The target surface covered by the binder in this exercise lay mostly along two helical stretches of a small CPxCG-related zinc finger protein from Haladaptatus pallidirubidus. The binder was an antibody Fv, whose heavy and light chains are each numbered sequentially here, without an antibody numbering scheme. No design was made or tested; all structures and outcomes were computed.

Target sequence: MTCPDCGEERLSFVVPSELREDVPGEPISVLLCPHCLQLEPVEDPNTEFTDFTTLSDALPKDEDTAAAMALAAALLSSLALHRQHIDALLDRVEAAGVDPLLVLDRLADDPELEPNFDIESRRRQLLQLRE

Starting binder: VH: DVQLQESGPSLVKPSQTLSLTCSVTGDSLKIYEASWIRKFPGNRLEYMGYVEDERNTHYNPSLKSRISITRDTSKNQYYLDLNSVTTEDTATYYCANFLLLYWGQGTLVTVSA VL: DIVLTQSPATLSVTPGNSVSLSCRASQSDDTVIHWYQQKSHESPRLLIKYTSKLASGIPSRFRGRGRGTRFRLSINSVETEDFGMYFCQQDSEDLLTFGGGTKLEIK

Each step altered the current lead, meaning the best design so far. The starting binder was the first lead, and the modelling could not place it reliably on the target.

The first step put alanine in place of light Asp94, in CDR-L3. Benchmarked against the current lead, the variant ranked lower for predicted binding. The change removed a negative charge, but neither design had a dependable pose, so contacts could not explain the decline. Asp94 stayed.

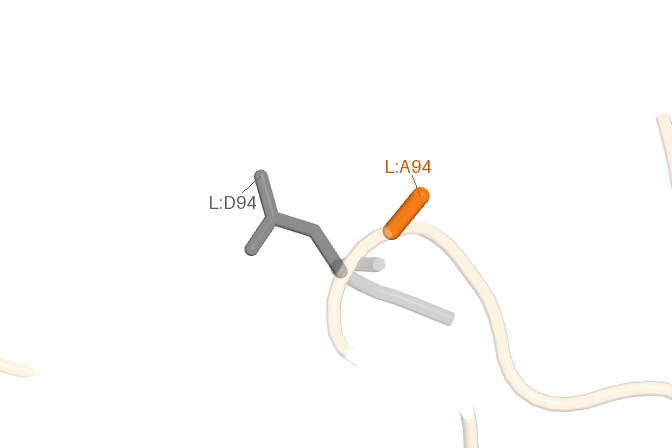
Alanine in place of light Asp94, with the old binder laid onto the new pose and no target residue near enough to draw; close-ups show old side chains in gray, new ones in orange and target residues in blue. Here and below, any dashes link polar atoms that lie close in one sampled model; only those that persist from model to model count as bonds in the text.

The next step combined tyrosine in place of heavy Lys30, in CDR-H1, with aspartate in place of heavy Glu52, in CDR-H2. With these changes, the predicted interaction was undermined. One swapped a positive charge for an aromatic ring, and the other shortened an acidic side chain. The binder's position remained uncertain, so neither could be singled out, and both were dropped.

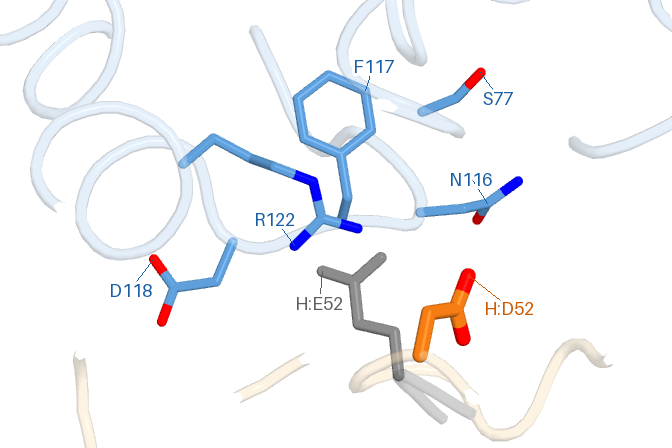
Aspartate in place of heavy Glu52, with target Ser77, Asn116, Phe117, Asp118 and Arg122.

Phenylalanine in place of heavy Tyr32, in CDR-H1, came together with asparagine in place of heavy Asp53, in CDR-H2. This binder was predicted to rank alongside the current lead. Both changes roughly preserved shape, removing a hydroxyl and a charge respectively, and there was still no reliable pose to interpret. The lead was retained.

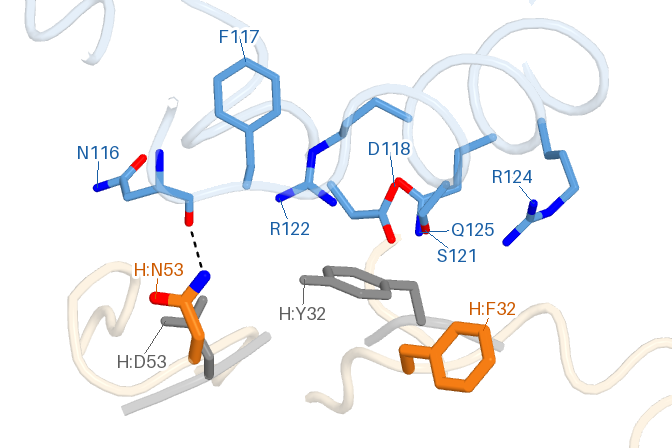
Phenylalanine in place of heavy Tyr32 and asparagine in place of heavy Asp53, with target residues including Asp118, Ser121, Arg122 and Arg124.

Another step put aspartate in place of both heavy Tyr32 and heavy Glu33, neighbours in CDR-H1. The variant was expected to bind more strongly than the current lead. A credible pose now emerged, in which heavy Asp32 formed a salt bridge with target Arg124 and a hydrogen bond to target Ser121, while heavy Asp33 hydrogen-bonded to target Gln125.

Short acidic side chains plausibly suited this helix, where arginine offered a positive charge and serine and glutamine offered hydrogen bond donors. The phenylalanine tried earlier at heavy position 32 could have supplied no such polar bonds. The credit belonged to the two aspartates jointly, and both were carried forward.

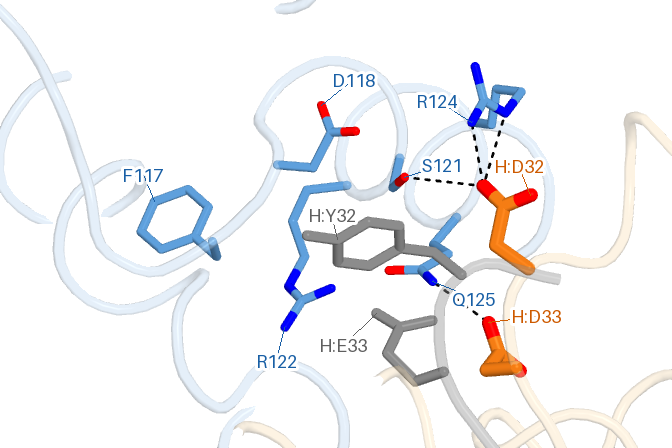
Aspartates in place of heavy Tyr32 and Glu33, with target residues including Ser121, Arg122, Arg124 and Gln125.

Tyrosine in place of heavy His58, in CDR-H2, was then paired with lysine in place of light Ser92, in CDR-L3. As far as predicted binding went, the combination was beneficial. Both old residues had only grazed target Leu81. Heavy Tyr58 now rested against that leucine, and light Lys92 lay along target Gln84 and His85. Elsewhere, heavy Tyr50 gained contact with target Ala80 and Leu81, and heavy Arg55 with target Asn116.

The larger ring and the long lysine chain may have filled space that their predecessors left open, though their separate shares were unknown. This variant became the current lead.

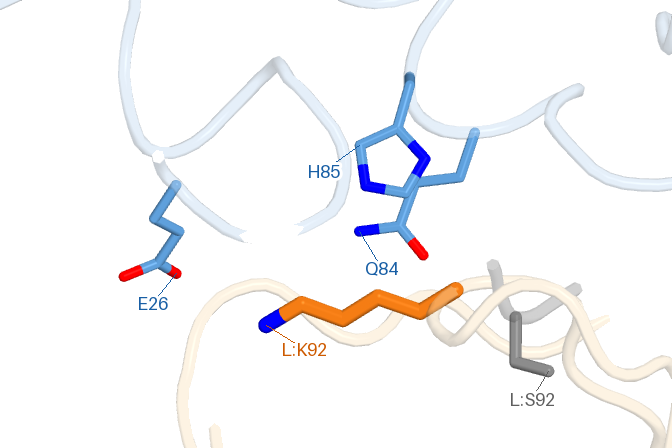
Lysine in place of light Ser92, with the old binder laid onto the new pose, near target Glu26, Gln84 and His85.

The following step introduced tyrosine in place of heavy Leu100, in CDR-H3, and histidine in place of light Asp91, in CDR-L3. Set against the current lead, the variant ranked far lower for predicted binding. Heavy Leu100 had merely brushed target Arg83, but light Asp91 had formed a salt bridge with that arginine, hydrogen-bonded to its backbone and touched target Leu81. The variant had no trustworthy pose. Losing the acid opposite Arg83 was a plausible cause, although the bulkier tyrosine could also have interfered. Neither change was kept.

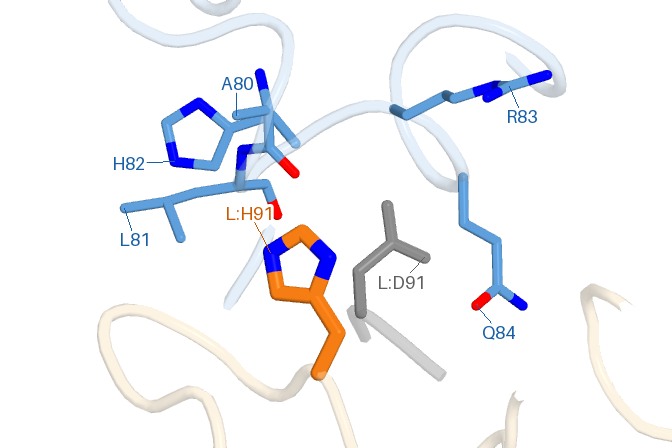
Histidine in place of light Asp91, with target Ala80, Leu81, His82, Arg83 and Gln84.

Methionine in place of heavy Asn56, in CDR-H2, was tried with isoleucine in place of light Val32, in CDR-L1. These changes severely undermined the modelled interaction. Heavy Asn56 had hydrogen-bonded to the backbone of target Asn116, while light Val32 had nestled against target Gln84 and bonded to it through its own backbone. Methionine lacked the polar amide of asparagine, and isoleucine added bulk at an existing contact. Either might have explained why the pose became unreliable, and the lead stood.

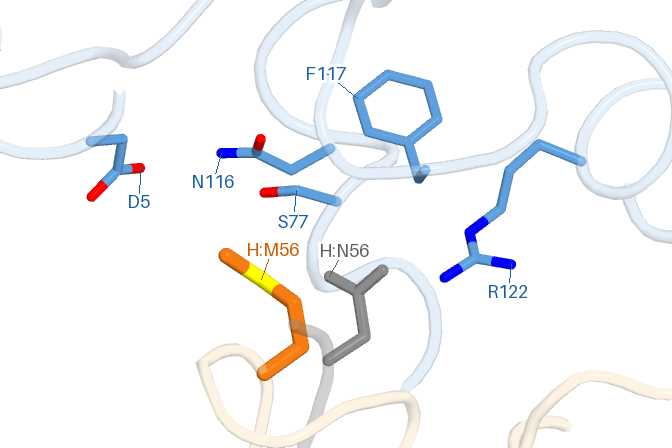
Methionine in place of heavy Asn56, with target Asp5, Ser77, Asn116, Phe117 and Arg122.

With tyrosine in place of heavy Phe98, in CDR-H3, and serine in place of light Val32, the binder was predicted to rank far below the current lead. Heavy Phe98 had sat between the two helical stretches, touching target Leu79, Ala80, Arg122 and Gln125. An added hydroxyl may have found neither room nor a partner there, while serine offered less surface to target Gln84 than valine had. The variant could not be placed with confidence, the two effects could not be separated, and both changes were discarded.

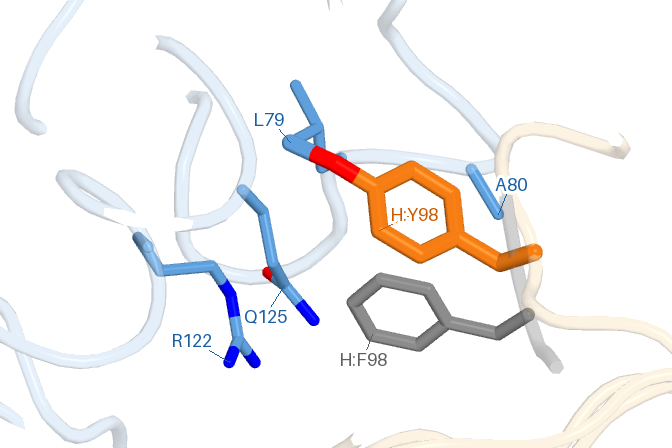
Tyrosine in place of heavy Phe98, with target Leu79, Ala80, Arg122 and Gln125.

Next came isoleucine in place of heavy Glu52, on its own. The variant was expected to bind much more weakly than the current lead. The glutamate had formed a salt bridge with target Arg122, which a hydrocarbon side chain could not replace, and no dependable pose remained. This suggested that an acid mattered here. The earlier decline with aspartate hinted that reach might matter too, but that variant had carried a second change and lacked a reliable pose. Glu52 stayed.

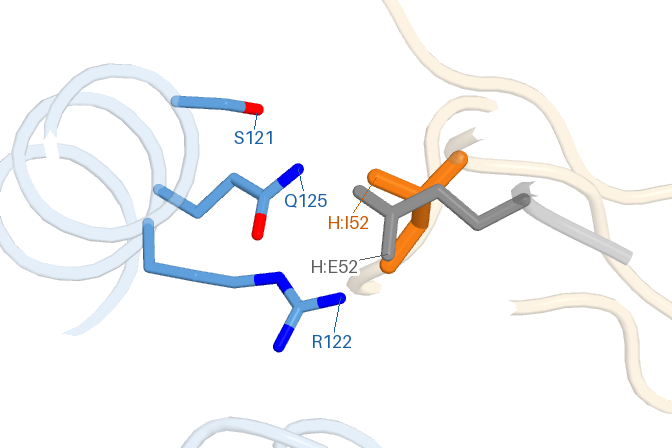
Isoleucine in place of heavy Glu52, with target Ser121, Arg122 and Gln125.

For predicted binding, tyrosine in place of heavy Leu99, in CDR-H3, was strongly detrimental. The leucine had fitted against target Leu79, Gln125 and Leu129, with its backbone hydrogen-bonded to target Arg83. With tyrosine, the binder's placement became uncertain. A long, rigid ring with a polar tip probably fitted this largely nonpolar patch poorly, and the leucine was retained.

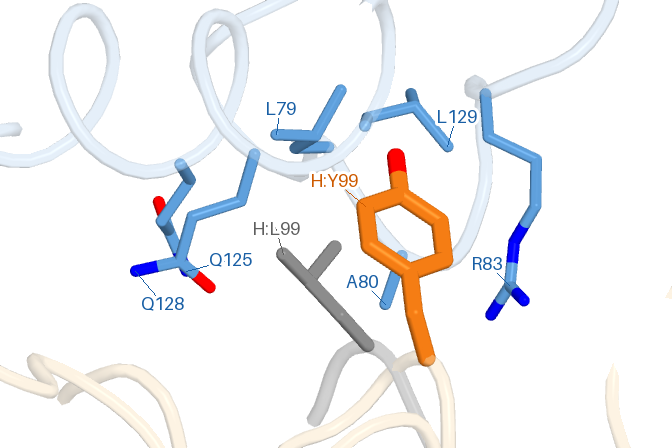
Tyrosine in place of heavy Leu99, with target Leu79, Ala80, Arg83, Gln125, Gln128 and Leu129.

Another single change put leucine in place of heavy Arg55, in CDR-H2. Compared with the current lead, this variant ranked far lower for predicted binding. The arginine had only leaned against target Asn116, yet the variant lost its reliable pose. So modest a contact did not explain so large a decline. Arg55 was kept.

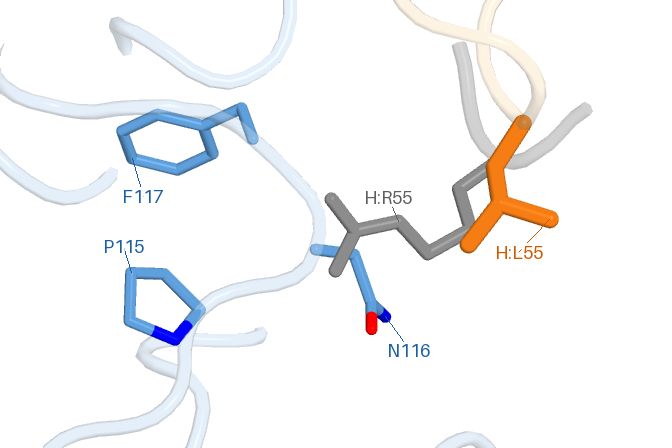
Leucine in place of heavy Arg55, with target Pro115, Asn116 and Phe117.

Asparagine in place of light Val32 was then combined with serine in place of light Lys92. Owing to this pair, the predicted interaction was weakened. Light Asn32 still lay against target Gln84 and hydrogen-bonded to it, but light Ser92 held no lasting contact where lysine had reached target Gln84 and His85.

Other contacts were reshuffled. Heavy Lys30, heavy Asp32 and light Leu96 gained contacts with target Gln128, Ser121 and Leu81, respectively. Meanwhile, heavy Tyr50 and light Asp91 slipped off target Leu81, and heavy Phe98 off target Arg122. The result was consistent with a useful role for the lysine's length, without isolating it. The lead was unchanged.

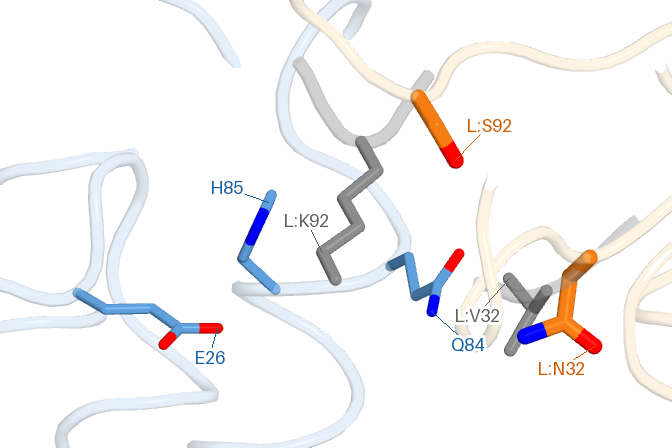
Asparagine in place of light Val32 and serine in place of light Lys92, with target Glu26, Gln84 and His85.

With serine in place of heavy Tyr50, in CDR-H2, and arginine in place of light Tyr50, in CDR-L2, the binder was predicted to rank below the current lead. The heavy tyrosine had covered target Ala80 and Leu81, and the light one had rested on target Arg83 and Asp87. Serine gave up most of the heavy residue's nonpolar surface, while arginine brought positive charge to a spot flanked by both charges. Without a reliable pose for the variant, neither could be blamed alone, and both were dropped.

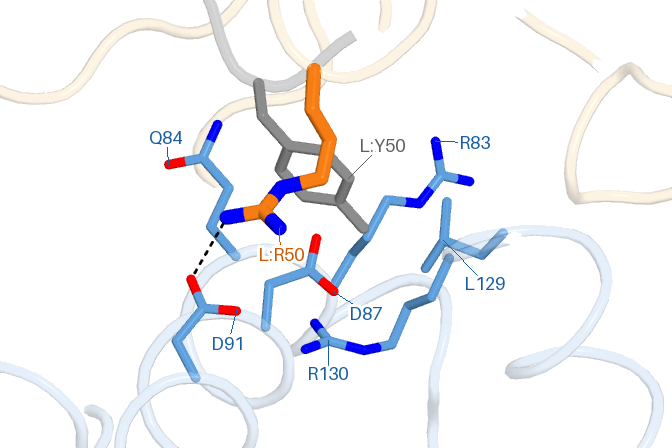
Arginine in place of light Tyr50, with target Arg83, Gln84, Asp87, Asp91, Leu129 and Arg130.

A further step put lysine in place of light Tyr50. The variant was expected to bind much more strongly than the current lead. Where tyrosine had simply lain against target Arg83 and Asp87, lysine formed a salt bridge with Asp87 and a hydrogen bond to the backbone of target Leu129. The pose also shifted. Heavy Asp32 settled against target Ser121, Arg124 and Gln125, while heavy Tyr50 and Tyr58 left target Leu81 and heavy Arg55 left target Asn116.

The flexible, charged lysine seemed well suited to linking the two helical stretches. Arginine had not delivered this gain, perhaps because of its different shape or because of the accompanying loss of heavy Tyr50. The lysine was carried forward.

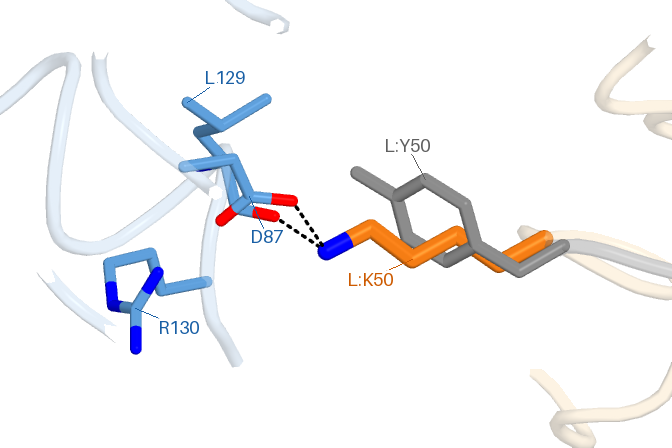
Lysine in place of light Tyr50, with the old binder laid onto the new pose, near target Asp87, Leu129 and Arg130.

That variant was the best design overall, ranking far above the start for predicted binding, with a moderately confident interface. Its new residues were heavy Asp32, Asp33 and Tyr58 and light Lys50 and Lys92.

Final binder: VH: DVQLQESGPSLVKPSQTLSLTCSVTGDSLKIDDASWIRKFPGNRLEYMGYVEDERNTYYNPSLKSRISITRDTSKNQYYLDLNSVTTEDTATYYCANFLLLYWGQGTLVTVSA VL: DIVLTQSPATLSVTPGNSVSLSCRASQSDDTVIHWYQQKSHESPRLLIKKTSKLASGIPSRFRGRGRGTRFRLSINSVETEDFGMYFCQQDKEDLLTFGGGTKLEIK

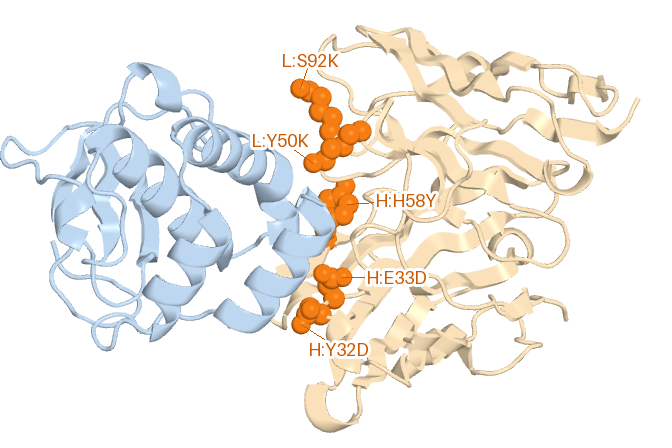
The whole final complex, with the target in pale blue, the binder in pale orange and the side chains that differ from the start as orange spheres.

The predictions favored acids opposite the target's arginines: heavy Asp32 at Arg124, heavy Glu52 and Asp53 at Arg122, and light Asp91 at Arg83, with heavy Asp33 bonding to target Gln125. They favored nonpolar side chains in the middle, with heavy Phe98 against target Ala80 and Arg83 and heavy Leu99 against target Gln128 and Leu129. Heavy Tyr50 added cover for target Ala80, and heavy Asn56 bonded to the backbone of target Ser77. On the light chain, they favored lysines: Lys50 for target Asp87, Lys92 along target Gln84, and the original Lys49 and Lys53 bonded to the backbone of target Glu131.

The clearest changes to avoid, each tried alone, were isoleucine in place of heavy Glu52, tyrosine in place of heavy Leu99 and, for reasons the contacts left open, leucine in place of heavy Arg55. Replacing heavy Asn56 or Phe98, or light Val32 or Asp91, also fared poorly, though only in combinations. Overall, the models favored a close-fitting nonpolar centre ringed by charges complementary to the target's own.